A phenylalanine at the very end of the target chain offers a binder both an aromatic ring and a terminal stretch of backbone. The rest of the site combines hydrophobic strand residues, a glycine-rich loop and two arginines. The target is a cytosolic protein from Pseudomonadota, or possibly one domain of it, and the binder is an 89-residue minibinder with three helices.

Target sequence: MKVFLLFSGSGTMVVMTDRSQVDDQSFLAVLASKGVEKFVAYEIPVPLARERYGHHFEKAEQELSADRPLRVLDYNGERAMRLFRFAELGAVVMHEPEGYTEQKSF

Starting binder: RRRRRGGGPLTRRERRRLRRLYNELSSLIRLYILEPEEISEEEYERRSDEIIDEVLDDAGEDALNKFLFNIAQDAAEILRELRRRERRQ

Computed backbone of the complex, before any changes:
Amino acid sequence: MKVFLLFSGSGTMVVMTDRSQVDDQSFLAVLASKGVEKFVAYEIPVPLARERYGHHFEKAEQELSADRPLRVLDYNGERAMRLFRFAELGAVVMHEPEGYTEQKSF
Amino acid sequence: RRRRRGGGPLTRRERRRLRRLYNELSSLIRLYILEPEEISEEEYERRSDEIIDEVLDDAGEDALNKFLFNIAQDAAEILRELRRRERRQ
């Protein structure tokens, strides 16, 4: 089980998954169904995520299953950015659909 | 400063302000990650919260999400620099 802080341009969120990698096709399909195709994901150490989300973490962990491979712990990107420092985070993966061109704006 | 929620095209002045806020937050993150003795956790949190609030107030949530996405890309490069420094020790 892994936890990611995920940035997508359309939103920042914290997600929990039973998949080992963010490039897994089942994980990507669930994100695409939420409108997330291009993203940067930082791995959050599980003990840290458990500490910061407490009971919400435990409930989400119990709800993970083969039919529900991804649970959103936090849809609030502002809160997520305030709960986690980048220096605390692990591996980072950048994902972009093949042939997709990034639109830059601020 | 005036508040803005939702969307609409940003003016040239608003884009310049967002660019400055972006550079400020990117530099703050770099300082916090690479030179942590130069800034306290409380000062980092206060300054980063202020920047995020200003982006939200000036340009709205959609712009904030794009802003944070770009910041996350910069932070990834800064973390790679930290790992390079740790390997040299």

All structures and effects described here are computed predictions, and none has been confirmed by experiment. Substitutions are always in the binder, and each mutant is compared with the baseline, the best design up to that point.

## Mutant 1: positions 64, 69, 70 and 83

Helix 3 receives histidine in place of Leu64, glutamine in place of Phe69, valine in place of Asn70 and tyrosine in place of Arg83. The predicted effect is strongly negative, and the binder cannot be placed reliably. In the baseline, Phe69 lies against target Phe7, Ser8, Gly9, Lys38, Phe39 and Val40. Exchanging that ring for a polar amide is the likeliest cause, though it is not tested alone.

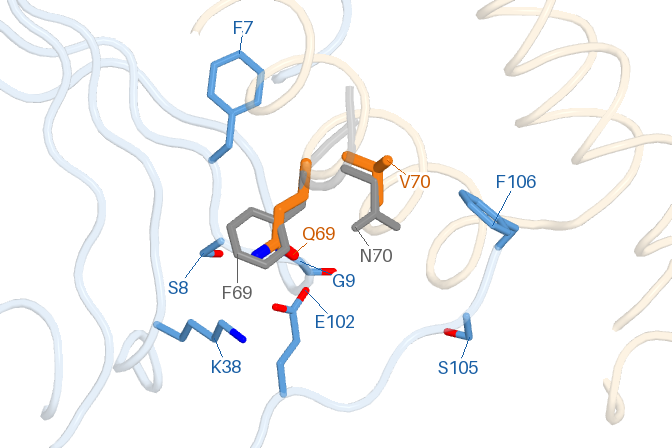
Gln69 and Val70 (orange) are laid onto the earlier pose, with the old side chains in gray and target residues including Phe7, Lys38 and Phe106 in blue. The close-ups each come from a single predicted structure, whose polar contacts are dashed; the text follows the consensus of the predictions, so the two can differ.

## Mutant 2: positions 49, 52, 62 and 83

With arginine in place of Asp49, alanine in place of Ile52, leucine in place of Asp62 and valine in place of Arg83, the design is disfavored by the calculation. Binder Asp49 and Asp53 originally form salt bridges with target Arg82. Both bridges disappear, and Arg49 puts a positive charge beside that arginine, so repulsion probably contributes.

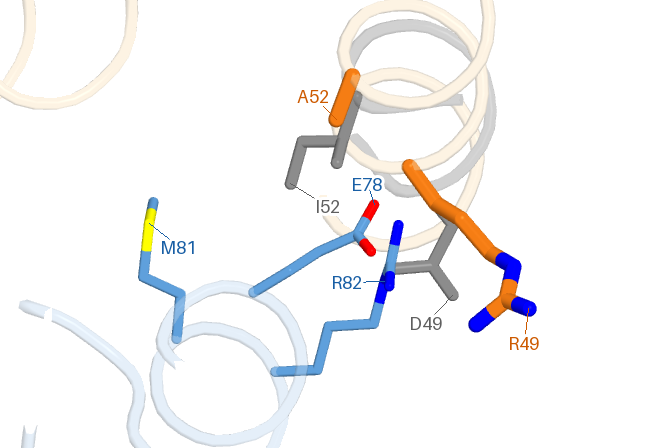
Arg49 and Ala52 are shown with target Glu78, Met81 and Arg82.

## Mutant 3: positions 19 and 73

Asparagine in place of Arg19 and leucine in place of Gln73 have a positive predicted effect, and this mutant becomes the baseline. Leu73 meets target Val40 and Met94, as glutamine does, but plausibly suits these nonpolar neighbors better. Position 19 loses its contact with target Phe106. Elsewhere, binder Glu45 gains a salt bridge to target Arg85, and binder Lys66 a backbone hydrogen bond to target Gly9. Neither substitution can be credited separately.

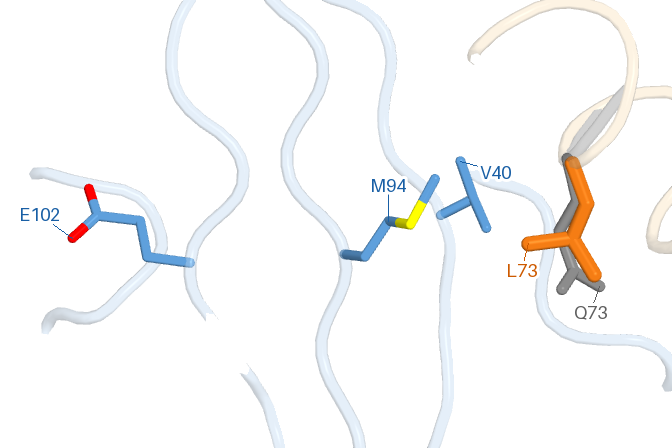
Leucine in place of Gln73 is shown with target Val40, Met94 and Glu102.

## Mutant 4: positions 32, 73, 75 and 87

This mutant has methionine in place of Tyr32, phenylalanine in place of both Leu73 and Ala75, and valine in place of Arg87. It is strongly disfavored. Binder positions 32 and 44 stop packing against target Arg85, and position 75 exchanges target Phe86 for Tyr42. Phe73 keeps the leucine's partners, but two added rings may prevent helix 3 from seating closely.

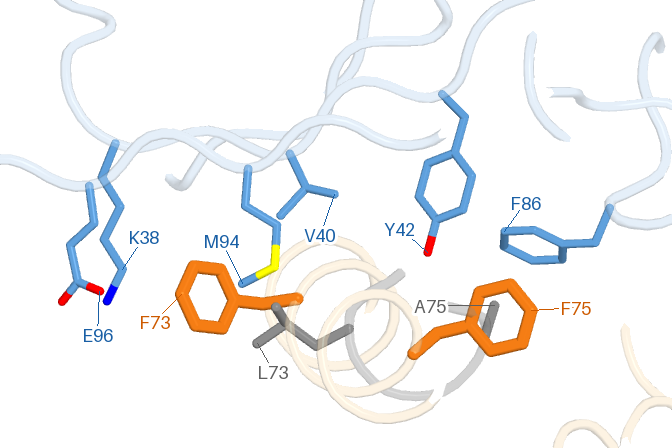
Phe73 and Phe75 appear with target Val40, Tyr42, Phe86 and Met94.

## Mutant 5: positions 45 and 79

For tyrosine in place of Glu45 and phenylalanine in place of Leu79, the predicted effect is negative. Tyr45 still touches target Arg85 but cannot form the salt bridge. Phe79 keeps target Tyr42 and adds Phe86, while the backbone bond between binder Lys66 and target Gly9 is lost. The added aromatic contact apparently does not compensate.

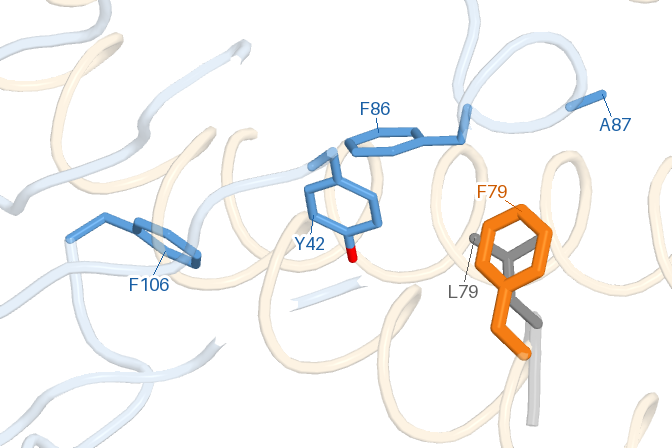
Phenylalanine in place of Leu79 is shown with target Tyr42, Phe86 and Ala87.

## Mutant 6: positions 49 and 79

Glutamate in place of Asp49, combined with phenylalanine in place of Leu79, is disfavored. Glu49 loses the salt bridge to target Arg82 despite keeping its charge, suggesting that side-chain length matters here. Phe79 reaches beyond target Tyr42 to Phe86 and Val92, but the backbone bond to target Gly9 again disappears.

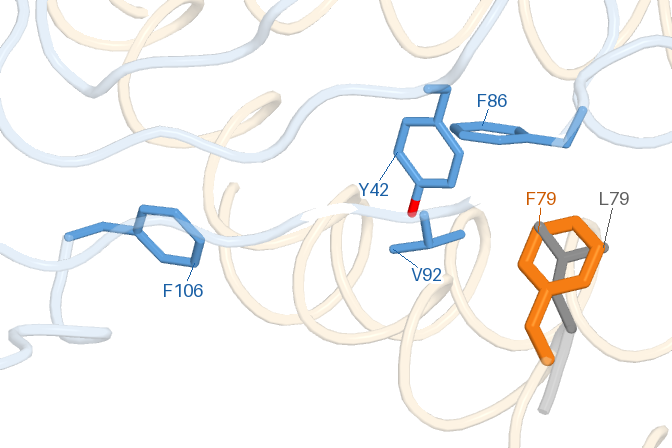
Phenylalanine in place of Leu79 appears with target Tyr42, Phe86 and Val92.

## Mutant 7: positions 44, 65, 66 and 80

The substitutions are lysine in place of Tyr44, serine in place of both Asn65 and Lys66, and alanine in place of Arg80. Their predicted effect is strongly negative. In the baseline, Asn65 rests on target Ser10 and Gly11, and Lys66 bonds to target Gly9; the serines only graze this loop. Lys44 also gives up the tyrosine's packing against target Arg85. Loosening both regions probably outweighs the new contact between Ala80 and target Phe106.

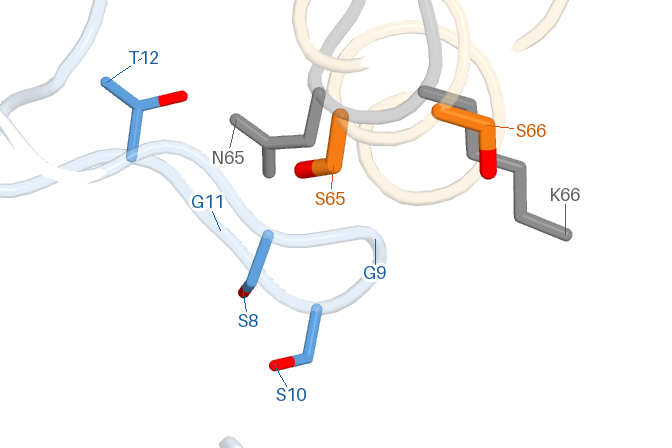
Ser65 and Ser66 are shown with target residues Ser8 through Thr12.

## Mutant 8: position 75

Valine in place of Ala75 is disfavored by the calculation. It keeps the contact with target Phe86 and adds target Tyr42, but binder Ile71 leaves Phe86 and the backbone bond to target Gly9 is lost. Together with the phenylalanine in mutant 4, this suggests room for little more than a methyl group.

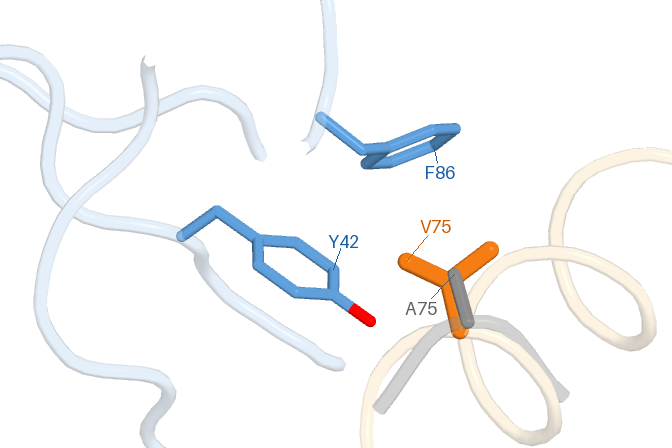
Valine in place of Ala75 appears with target Tyr42 and Phe86.

## Mutant 9: position 79

Tyrosine in place of Leu79 has a negative predicted effect. The ring retains target Tyr42, adds target Phe86, and hydrogen bonds to the target backbone at Phe86 and Ala87. Yet binder Lys66 loses its bond to target Gly9, as in both Phe79 mutants. A ring here may shift helix 3 at the expense of its other end.

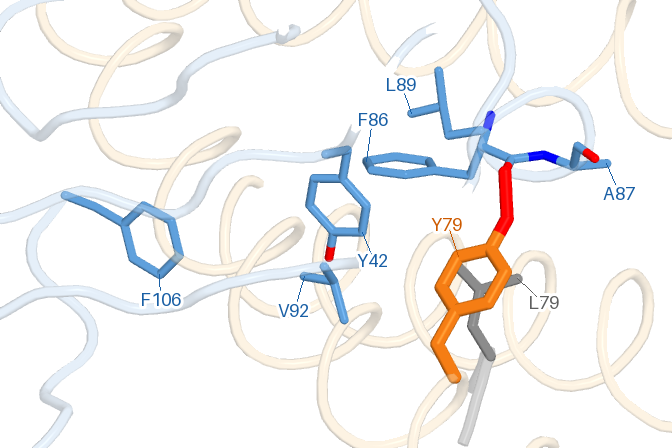
Tyrosine in place of Leu79 is shown with target Tyr42, Phe86 and Ala87.

## Mutant 10: positions 32, 69, 80 and 83

Here the binder carries methionine in place of Tyr32, tryptophan in place of Phe69, tyrosine in place of Arg80 and phenylalanine in place of Arg83. The calculation strongly disfavors it and finds no dependable binding arrangement. Tryptophan may be too large for the space Phe69 fills beside target Phe7 and Val40, although removing Tyr32 from target Arg85 could also matter.

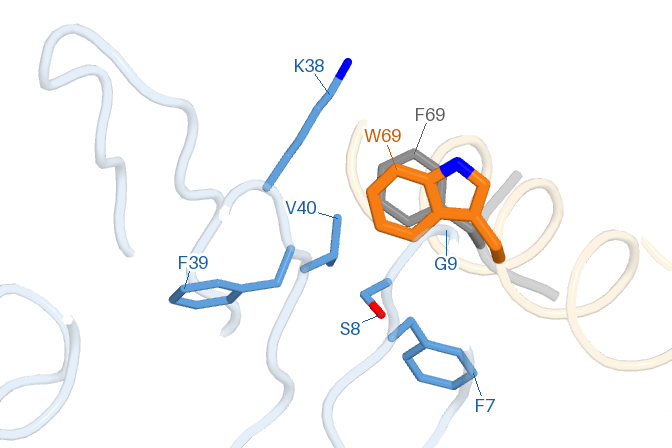
Tryptophan in place of Phe69 appears with target Phe7 through Gly9 and Lys38 through Val40.

## Mutant 11: position 68

Phenylalanine in place of Leu68 is favored and is carried into the new baseline. The ring keeps the leucine's contacts with target Phe7 and Met81 and extends to target Glu78. Farther away, binder Asn19 gains a hydrogen bond to the backbone of target Phe106, and binder Glu41 a salt bridge to target Arg85. The benefit may come from fuller local packing, these distant adjustments, or both.

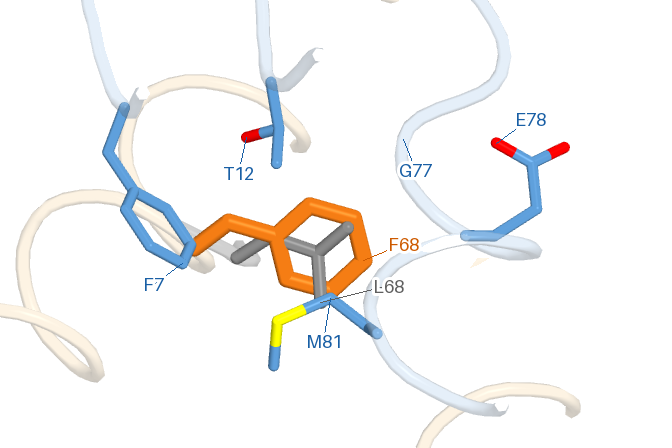
Phenylalanine in place of Leu68 is shown with target Phe7, Glu78 and Met81.

## Mutant 12: position 52

With tryptophan in place of Ile52, the predicted effect is strongly negative. Isoleucine rests against target Arg82, whereas tryptophan contacts target Met81, Arg85, Phe86 and Leu89 and hydrogen bonds to the target backbone. These contacts belong to a different binding pose, which suggests that the original arrangement cannot accommodate the indole.

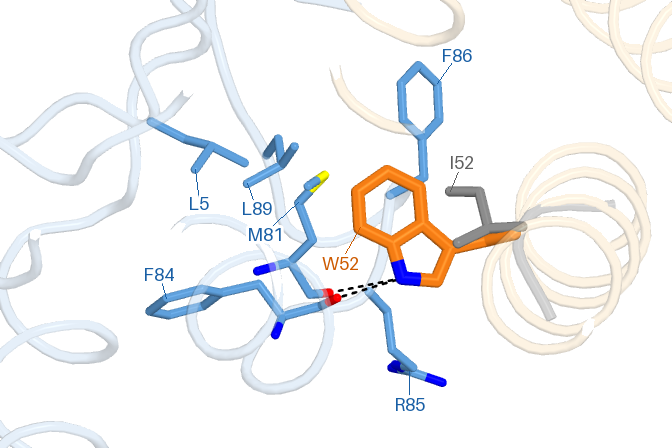
Tryptophan in place of Ile52 appears with target Met81, Phe84, Arg85 and Phe86, with the old binder laid onto the new pose.

## Mutant 13: position 44

Aspartate in place of Tyr44 is strongly disfavored. A salt bridge to target Arg85 replaces the ring's packing there, while binder Glu41 loses its own bridge and binder Asn19 its bond to target Phe106. With binder Glu41 and Glu45 already available to that arginine, an aromatic surface is probably worth more than another acid.

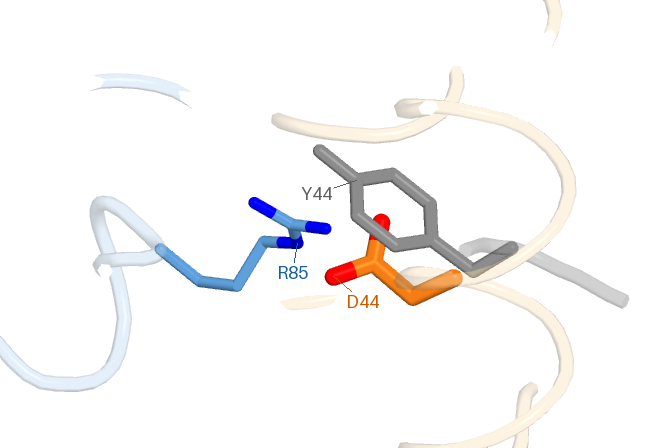
Aspartate in place of Tyr44 is shown with target Arg85.

## Mutant 14: positions 22, 45, 68 and 70

This mutant combines histidine in place of Tyr22, aspartate in place of Glu45, leucine in place of Phe68 and phenylalanine in place of Asn70. The predicted effect is positive, and all four pass into the baseline. Whereas Asn70 contacts only target Lys104, Phe70 lies along the target's tail from Gln103 to Phe106. Asp45 preserves the bridge to target Arg85, the restored Leu68 meets target Phe7, Thr12, Gly77 and Met81, and His22 largely withdraws from the tail. The broad contact of Phe70 is a plausible source of the gain, but it is not isolated.

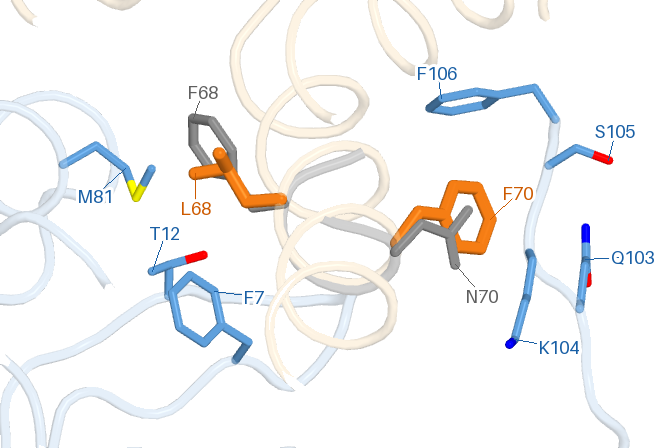
Leu68 and Phe70 appear with target Phe7, Thr12, Met81 and Gln103 through Phe106.

## Mutant 15: positions 10, 41, 56 and 66

Lysine in place of Leu10, arginine in place of Glu41, proline in place of Leu56 and threonine in place of Lys66 are together strongly disfavored. Arg41 pairs with target Glu88 but turns the bridge to target Arg85 into a meeting of like charges. Position 10 leaves target Phe106, and position 66 loses its bond to target Gly9. Proline may also distort helix 2.

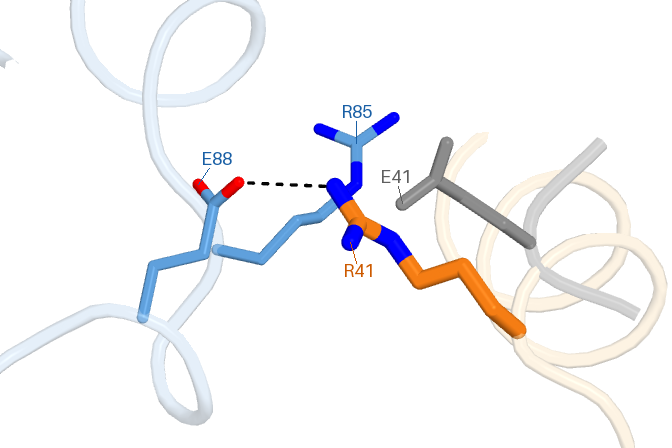
Arginine in place of Glu41 is shown with target Arg85 and Glu88.

## Mutant 16: positions 66 and 72

Asparagine in place of Lys66 and phenylalanine in place of Ala72 give a strongly negative predicted effect. Ala72 sits against target Phe7 and Val40, close enough for its backbone to hydrogen bond with target Tyr42. Phe72 keeps that bond but leaves Val40 and reaches target Met81 and Phe86, possibly crowding the interface. Asn66 loses both the bond to target Gly9 and the packing against target Phe106.

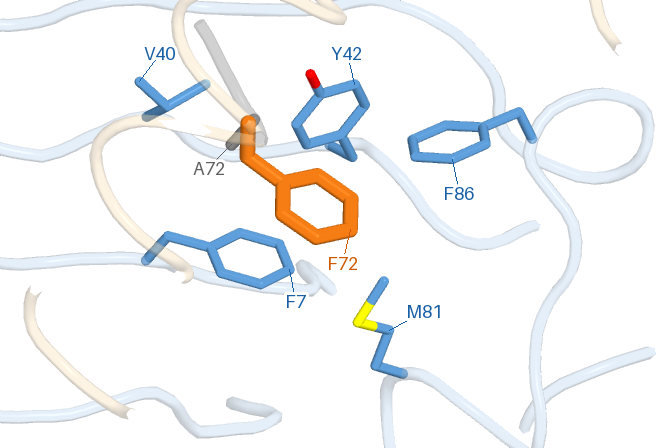
Phenylalanine in place of Ala72 appears with target Phe7, Val40, Tyr42, Met81 and Phe86.

## Mutant 17: position 45

Threonine in place of Asp45 is essentially neutral in the calculation, so the baseline keeps aspartate. A hydrogen bond to target Arg85 replaces the salt bridge. A charge at this position thus seems dispensable when a polar contact remains.

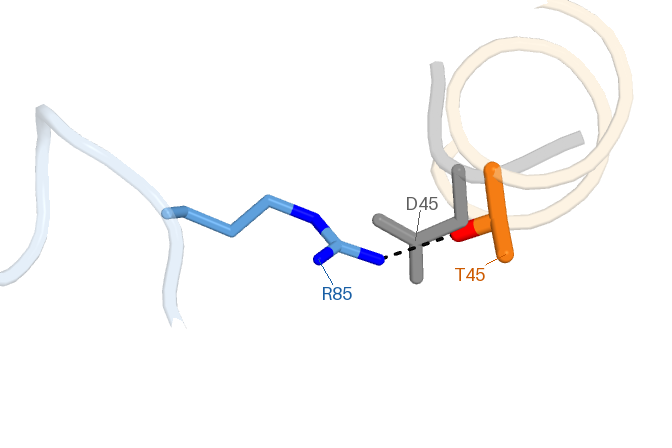
Threonine in place of Asp45 is shown with target Arg85.

## Mutant 18: positions 19, 45, 70 and 73

With arginine in place of Asn19, glutamate in place of Asp45, tyrosine in place of Phe70 and glutamine in place of Leu73, the predicted effect is strongly negative. Arg19 loses the hydrogen bond to target Phe106, and Gln73 touches target Met94 instead of Val40. Tyr70 gives up target Gln103 but bonds to the backbone of target Ser105, while Glu45 keeps the salt bridge. Undoing the pair favored in mutant 3 probably accounts for part of the decline.

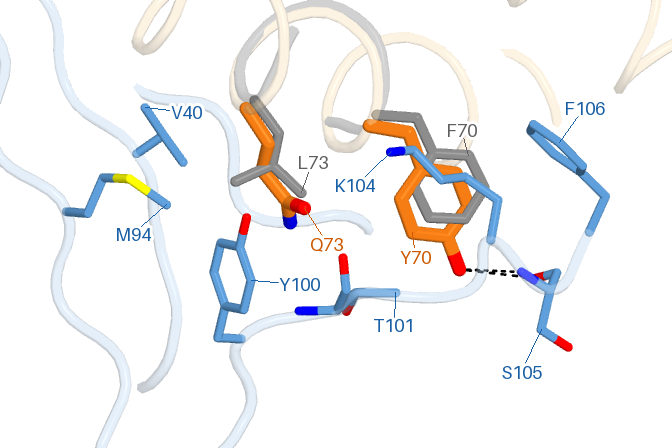
Tyr70 and Gln73 appear with target Val40, Met94 and Lys104 through Phe106.

## The resulting design

The best design overall is mutant 14: RRRRRGGGPLTRRERRRLNRLHNELSSLIRLYILEPEEISEEEYDRRSDEIIDEVLDDAGEDALNKFLFFIALDAAEILRELRRRERRQ

It differs from the start by Asn19, His22, Asp45, Phe70 and Leu73. The calculation strongly favors it over the starting binder and predicts its interface with confidence.

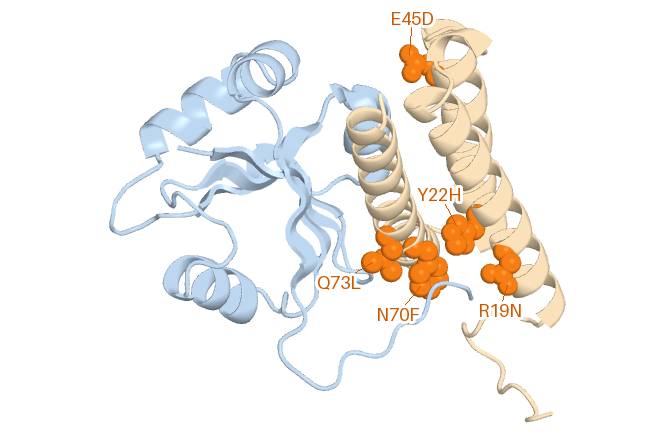
The final complex has the target in pale blue, the binder in pale orange and the side chains that differ from the start as orange spheres.

The predictions favor a closely fitted hydrophobic face on binder helix 3. Phe69 lies between the target's strands and glycine-rich loop, Phe70 follows the tail ending in target Phe106, and Leu73 covers target Val40. Binder position 68 accepts leucine or phenylalanine, with phenylalanine favored in the only direct comparison. Alanine suits positions 72 and 75, and leucine suits 79. Around this face, binder Asn65 and Lys66 hydrogen bond to the target's loop region, and binder Asn19 to its terminal residue.

The target's arginines call for both charge and packing: binder Asp49 and Asp53 for target Arg82, and binder Tyr32, Tyr44, Glu41 and an acidic or small polar residue at 45 for target Arg85. The predictions argue against positive charges facing these arginines, an acid in place of Tyr44, replacement of Phe69, and added bulk at binder positions 52, 72, 75 and 79, although several of these lessons rest on combined substitutions. On this target, a side chain that gains contacts is often disfavored when it disturbs the fit elsewhere.